Student: The target is an Hpt domain-containing protein from Rhodobacterales.

Target sequence: MMNEQMIPGIGRIRARFLEMLPDRLNELEDFFAEMQEDSLDMEALDQSQGILHKIAGTAGTLGLQELGDMARTCENNIVGLMKNGTPDLEQVFIDLGRFFAIAEEALEDWPVAQAKYA

Starting nanobody: QVQLQESGGGLVQAGGSLRLSCAASGNIFRVYFWGWYRQAPGKERELVAGITPRNITFYADSVKGRFTISRDNAKNTVYLQMNSLKPEDTAVYYCAVKTPGGDDAGGTTAYWGQGTQVTVSS

Predicted starting complex, target first:
Amino acid sequence: MMNEQMIPGIGRIRARFLEMLPDRLNELEDFFAEMQEDSLDMEALDQSQGILHKIAGTAGTLGLQELGDMARTCENNIVGLMKNGTPDLEQVFIDLGRFFAIAEEALEDWPVAQAKYA
Amino acid sequence: QVQLQESGGGLVQAGGSLRLSCAASGNIFRVYFWGWYRQAPGKERELVAGITPRNITFYADSVKGRFTISRDNAKNTVYLQMNSLKPEDTAVYYCAVKTPGGDDAGGTTAYWGQGTQVTVSS
Repeated sequence: MMNEQMIPGIGRIRARFLEMLPDRLNELEDFFAEMQEDSLDMEALDQSQGILHKIAGTAGTLGLQELGDMARTCENNIVGLMKNGTPDLEQVFIDLGRFFAIAEEALEDWPVAQAKYA
Repeated sequence: QVQLQESGGGLVQAGGSLRLSCAASGNIFRVYFWGWYRQAPGKERELVAGITPRNITFYADSVKGRFTISRDNAKNTVYLQMNSLKPEDTAVYYCAVKTPGGDDAGGTTAYWGQGTQVTVSS
């Protein structure tokens, strides 16, 4: 939901955010590519929650509220997995899938980023 | 809203292979998780393999290295290749997908197939 009285230049900031988003998704994908419940890669989890933390803190102010909210859910899941073993990795994967779907939808709706890569 | 059609189950000797298929139809553009679950008599249903939109895969420890999940987006179909089958793999296998929830904002809805029997004889 966009509020035109938000930060001046917000459209340019949103464009830069969306231009960099594919790289963040690729990093997350790489971190989880071989993750297993019985041998969690704590460094990969820590880096992943850091990526999601930054997205969660930024996306809402750029009018990408759903993306930011889902990033926060995934961040919280990963932190919980690391600290308490809950939620389990299965739930982390499921919610990360939802995050990816929301992120890809945001990229499809933004023609400037897509046009730059076509 | 989503309908799932499973196929490929049956009876097989230990050490054999089967390939399960799950074709999805209906309102499928919002699916964000594809999974194969199984349930043996007297046991809880468990996720066997799952796949995300960016093809990140999850496997239960008991099947890792023997089972492979994959998707064909053009056919809206997910597959489970099951190799080196053991009697312990005997179960009803269910395909499931997850979409954003219909009743709750931000919620999740799961849709399930009717199941296909896999029986592995020793």

Tutor: All structures and effects here are computed predictions, with no binding measurements behind them.

Student: Numbering each chain sequentially, what do I56Y and F58W do in the nanobody's CDR2?

Tutor: Predicted affinity falls sharply. In the parent sequence, Ile56 lies against the target's Glu29, Phe32, Phe93 and Phe100, and Phe58 against its Leu89, Glu90 and Phe93. The candidate has no reliable placement. Larger rings may crowd this mostly hydrophobic patch, though either could be responsible.

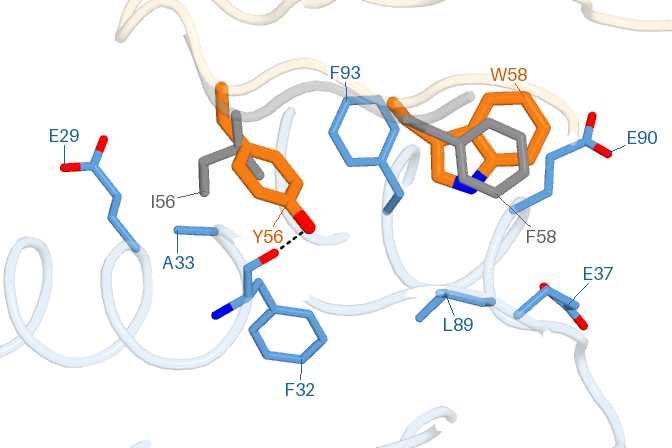
I56Y and F58W near target Phe32, Leu89 and Phe93, with old side chains gray, new ones orange and target residues blue. Each close-up shows one of several predicted models, with close polar atoms joined by dashes; some don't hold up in repeat predictions, and the text doesn't count them.

Student: What about G106Y, G107E and T108M in CDR3?

Tutor: Predicted affinity holds steady, so the parent sequence stays. Position 106 trades a backbone hydrogen bond to target Arg98 for a hydrogen bond to target Asp69. Glu107 keeps its own backbone bond to Arg98, and position 108 still only grazes that residue.

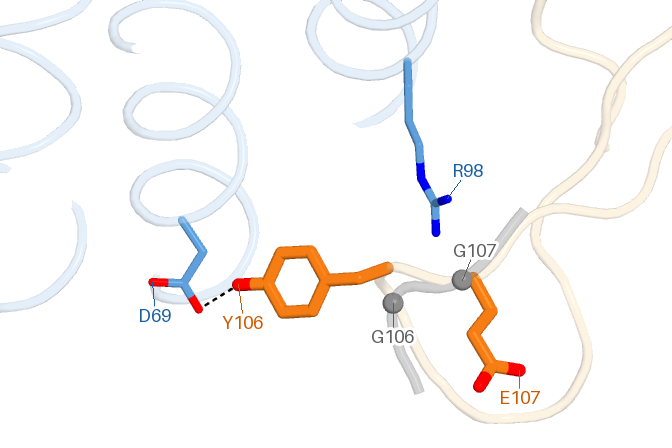
G106Y and G107E with target Asp69 and Arg98.

Student: And F33Y in CDR1, with R54I and T57V in CDR2?

Tutor: That combination is computed to be strongly unfavorable, with no dependable pose. The parent's Phe33 touches target Ile94, and Thr57 is peripheral. Its Arg54, however, forms salt bridges with target Glu29 and Glu104 and a hydrogen bond with Asn26. Isoleucine can make none of these, so it is the likeliest cause.

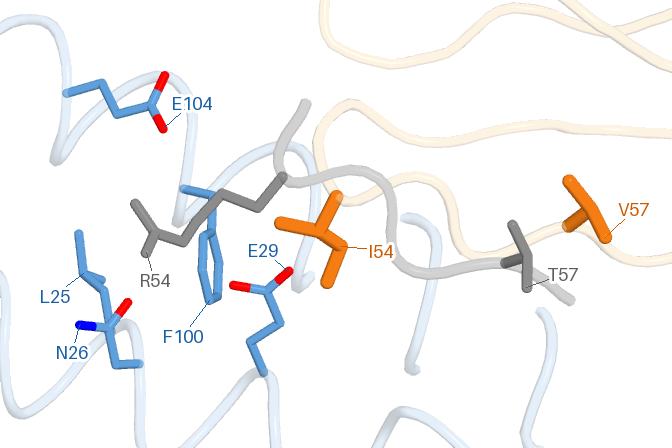
R54I and T57V with target Asn26, Glu29 and Glu104.

Student: How do F58H and T108Q fare?

Tutor: They are predicted to diminish binding. His58 still meets target Leu89 and Phe93 but leaves Glu90, while position 108 shifts from brushing Arg98 to brushing Ile94. A more polar ring may suit the hydrophobic patch less well, but it isn't tested alone.

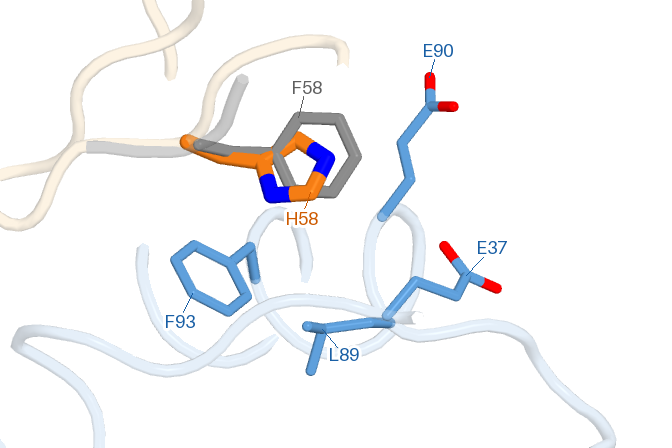
F58H beside target Leu89, Glu90 and Phe93.

Student: What does R54S do by itself?

Tutor: Predicted affinity falls steeply, and the complex becomes uncertain. Serine lacks the charge to pair with the target's two glutamates and the length to lie along its Leu25 and Phe100. This isolates the importance of the binder's Arg54.

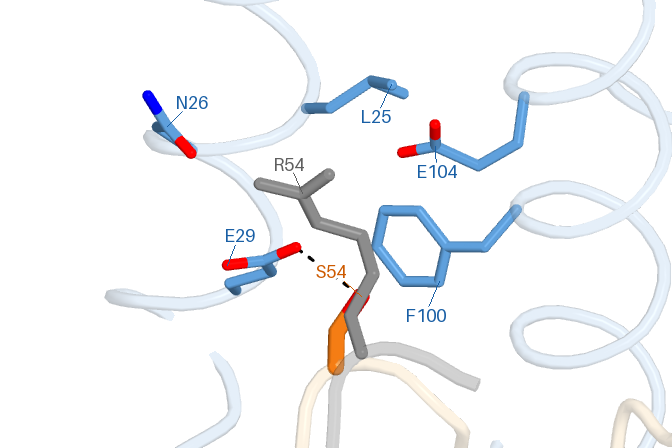
R54S with target Leu25, Glu29, Phe100 and Glu104.

Student: What happens with Y32R in CDR1?

Tutor: It is predicted to diminish binding greatly, leaving no trustworthy pose. The binder's Tyr32 rests on target Gly97 and Arg98. Glycine leaves a flat spot on a helix that a ring can cover, whereas arginine probably covers it poorly and brings a like charge near Arg98.

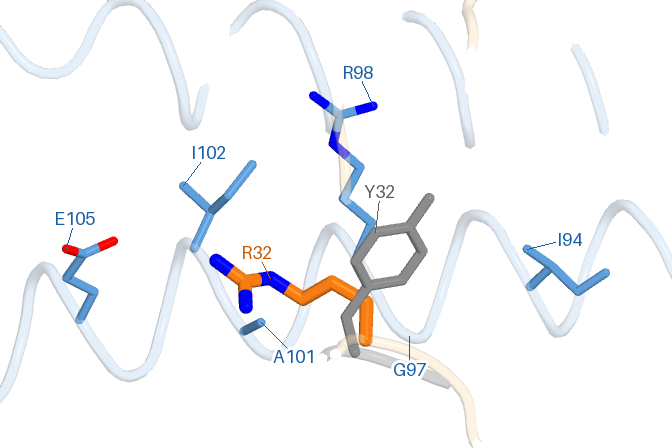
Y32R, laid onto the parent's pose, near target Gly97 and Arg98.

Student: Suppose Y32W is paired with I56V?

Tutor: Predicted affinity rises, and this becomes the parent sequence. Trp32 still covers target Gly97 and Arg98, Val56 keeps isoleucine's partners, and the binder's Arg54 now nestles against Glu104. Such similar contacts don't reveal which substitution helps.

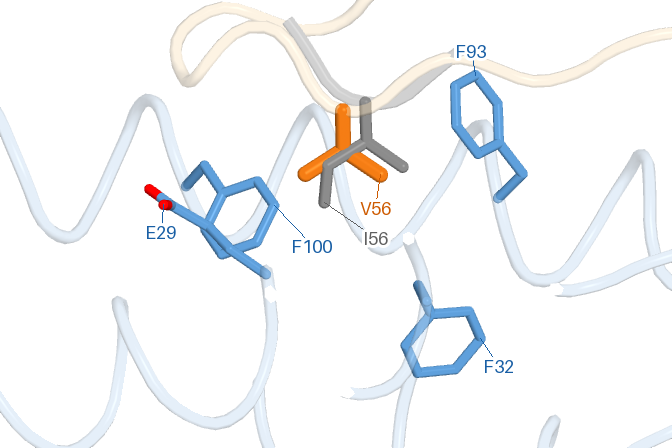
I56V among target Glu29, Phe32, Phe93 and Phe100.

Student: What about R54M and T57Y, plus P100G in CDR3?

Tutor: The set is computed to be highly unfavorable. Met54 retains the nonpolar contacts with target Leu25 and Phe100 but loses the salt bridges and hydrogen bond, suggesting that length alone is insufficient. Tyr57 stays peripheral, and both Gly100 and Gly107 lose touch with target Arg98, which may add to the cost.

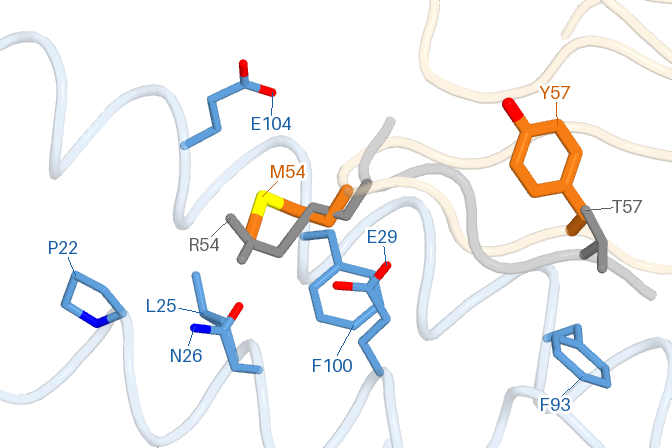
R54M and T57Y with target Leu25, Glu29, Phe93, Phe100 and Glu104.

Student: How does W32F compare?

Tutor: It is predicted to boost binding and is carried forward. The binder's Phe32 reaches target Ile94 as well as Gly97 and Arg98. The smaller, nonpolar ring seems to fit this helix better, even though binder Arg30 loses a salt bridge to target Glu105.

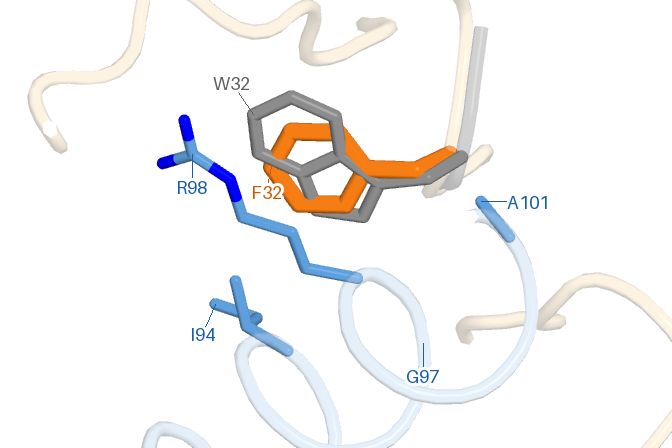
W32F against target Ile94, Gly97 and Arg98.

Student: And F33I with G101D and G107Q?

Tutor: Predicted affinity falls. Ile33 adds target Phe93 to the existing Ile94 contact, so touching more residues is no guarantee. In CDR3, Asp101 finds no steady partner, and Gln107 loses the backbone bond to target Arg98. That loss may matter, but the effects can't be separated.

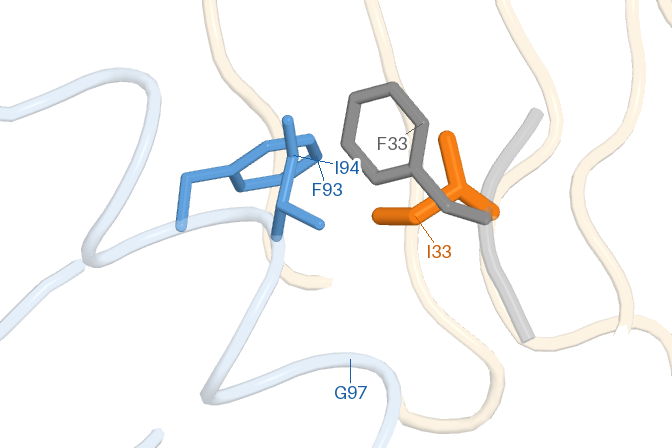
F33I near target Phe93 and Ile94.

Student: What comes of T52S in CDR2 with G107N?

Tutor: The pair is computed to be unfavorable. Asn107 preserves the backbone bond, while position 52 moves off target Gly97 and onto Phe93. Dropping threonine's methyl group plausibly leaves that space less well filled.

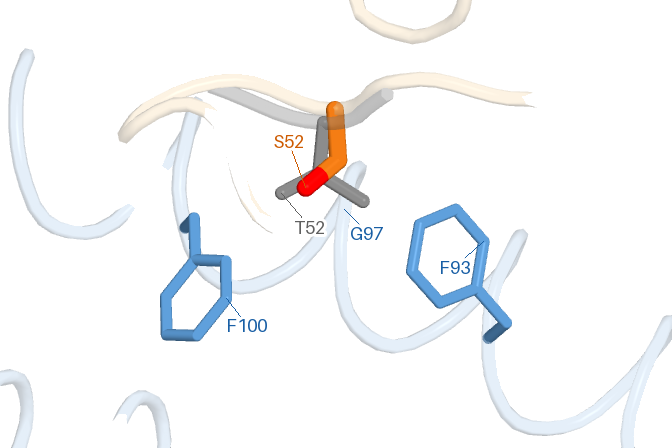
T52S with target Phe93, Gly97 and Phe100.

Student: What is the effect of F32L?

Tutor: Predicted affinity falls a long way. Leu32 retains only target Arg98, and the binder's Thr52 and Pro53 also come away from Gly97. New bonds from binder Tyr37 and Lys98 to target Glu90 don't compensate. Position 32 apparently needs a flat ring as well as hydrophobicity.

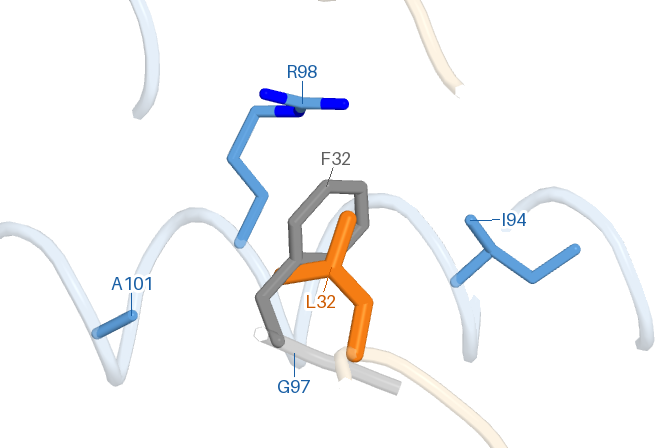
F32L with target Ile94, Gly97 and Arg98.

Student: What about P53S, F58L and G107Y?

Tutor: Together they are computed to be about neutral and aren't kept. Ser53 swaps proline's contacts with target Gly97 and Ala101 for a hydrogen bond to Glu104. Leu58 holds Leu89 and Phe93 but leaves Glu90, which binder Tyr37 picks up. Tyr107 keeps its backbone bond. Gains and losses may cancel.

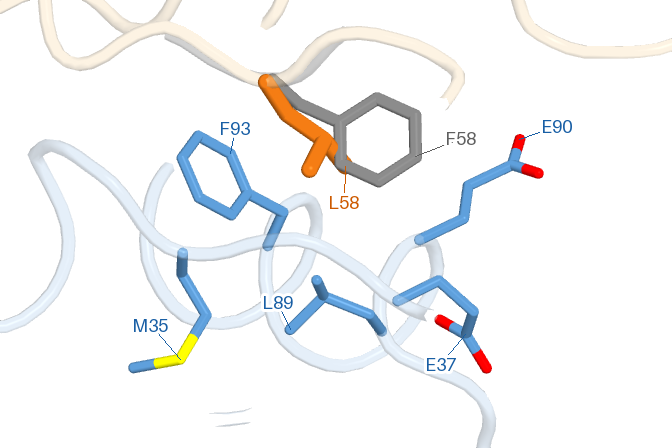
F58L beside target Leu89, Glu90 and Phe93.

Student: And F33Y, R54G and G107H?

Tutor: They are predicted to diminish binding severely, and no placement is convincing. Glycine removes the whole side chain that bridges target Glu29 and Glu104. Given R54S, that could suffice, so we learn little about Tyr33 or His107.

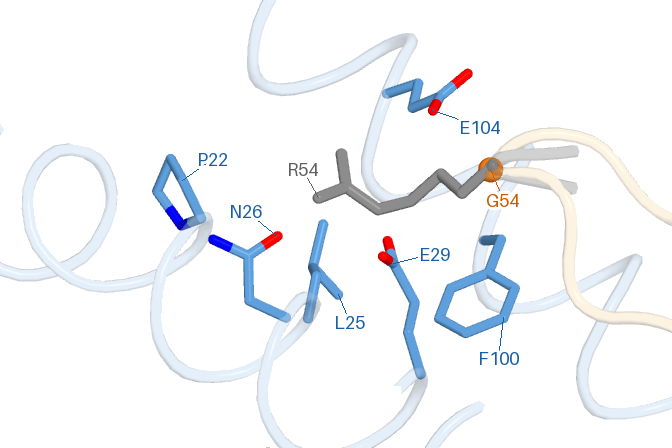
R54G, laid onto the parent's pose, near target Asn26, Glu29 and Glu104.

Student: What does F58Y do?

Tutor: Predicted affinity is essentially unchanged, and the parent sequence stands. Tyrosine's ring meets the same target Leu89, Glu90 and Phe93, so the hydroxyl appears tolerated without adding anything.

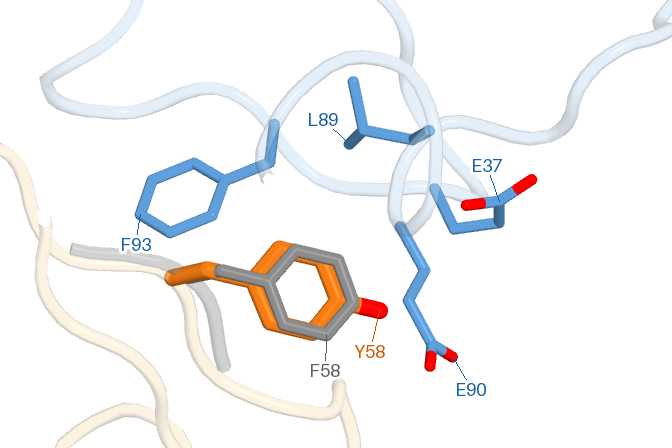
F58Y beside target Leu89, Glu90 and Phe93.

Student: How about T52G with T108L?

Tutor: This candidate is predicted to diminish binding. Gly52 gives up target Gly97 and merely skims Phe93, and binder Arg54 sits less snugly against the glutamates. Leu108 remains marginal. As with serine, shrinking position 52 is the probable cause, though it isn't isolated.

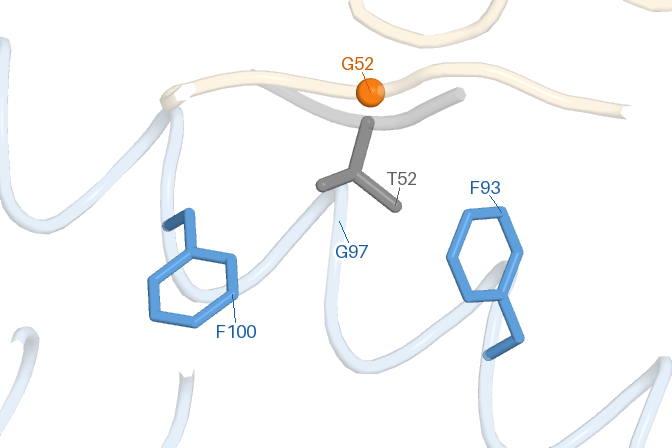
T52G with target Phe93, Gly97 and Phe100.

Student: And G107E alone?

Tutor: It is computed to be neutral and isn't adopted. Glutamate forms no salt bridge with target Arg98. The bond there still uses the backbone, which probably explains why several side chains can preserve it.

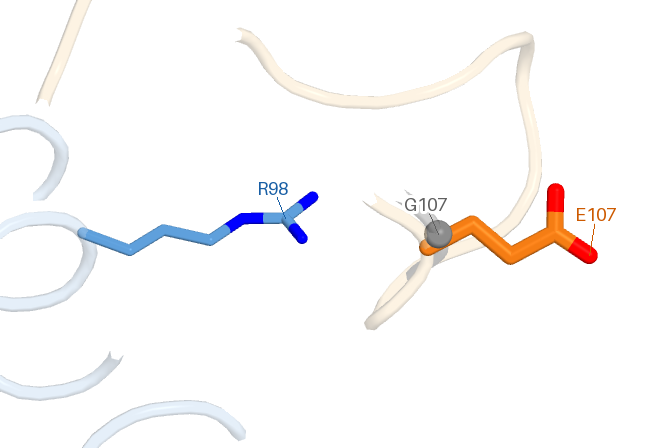
G107E beside target Arg98.

Student: What happens with T52I, T57R and F58Y?

Tutor: Predicted affinity rises, making this the parent sequence. Where threonine rested only on target Gly97, Ile52 also reaches Phe93, Leu96 and Phe100. Arg57 stays at the edge, and Tyr58 keeps phenylalanine's partners. Since F58Y alone is neutral, filling the hydrophobic hollow at position 52 is the likeliest explanation, though Arg57 may contribute.

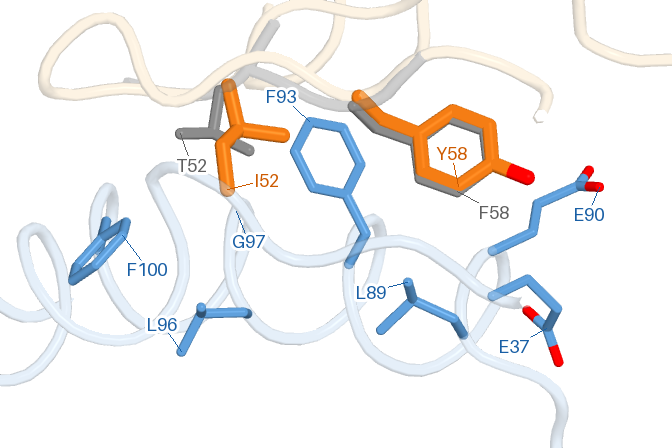
T52I and F58Y with target Leu89, Phe93, Leu96, Gly97 and Phe100.

Student: Which design is best overall?

Tutor: That last candidate, which carries Y32F, T52I, I56V, T57R and F58Y. Its modelled interface is confident, and its predicted affinity is far above the starting nanobody's.

Final sequence: QVQLQESGGGLVQAGGSLRLSCAASGNIFRVFFWGWYRQAPGKERELVAGIIPRNVRYYADSVKGRFTISRDNAKNTVYLQMNSLKPEDTAVYYCAVKTPGGDDAGGTTAYWGQGTQVTVSS

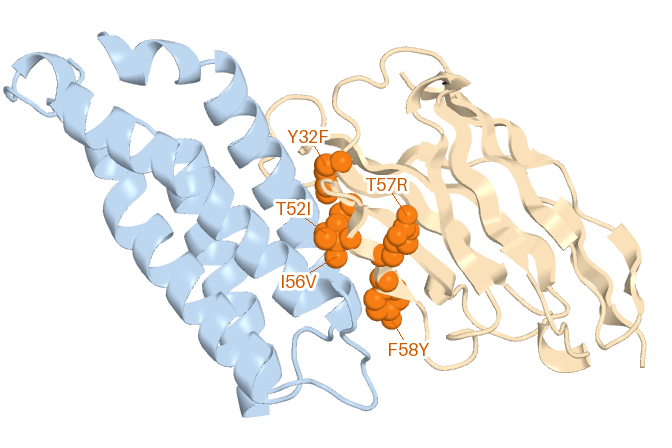
The final complex, with the target pale blue, the binder pale orange and side chains that differ from the start as orange spheres.

Student: So what does this target want from a binder?

Tutor: The predictions favor two anchors: arginine at binder position 54, between target Glu29 and Glu104, and an aromatic ring at 32, preferably phenylalanine, over target Ile94, Gly97 and Arg98. Around target Phe93, they favor isoleucine at 52, a compact aliphatic residue at 56, and phenylalanine or tyrosine at 58. CDR3 positions 106 to 108 look more forgiving, provided the backbone at 107 still bonds to target Arg98.

The predictions argue against replacing Arg54, putting leucine or arginine at 32, and enlarging 56 and 58 together. Shrinking 52 is probably costly too.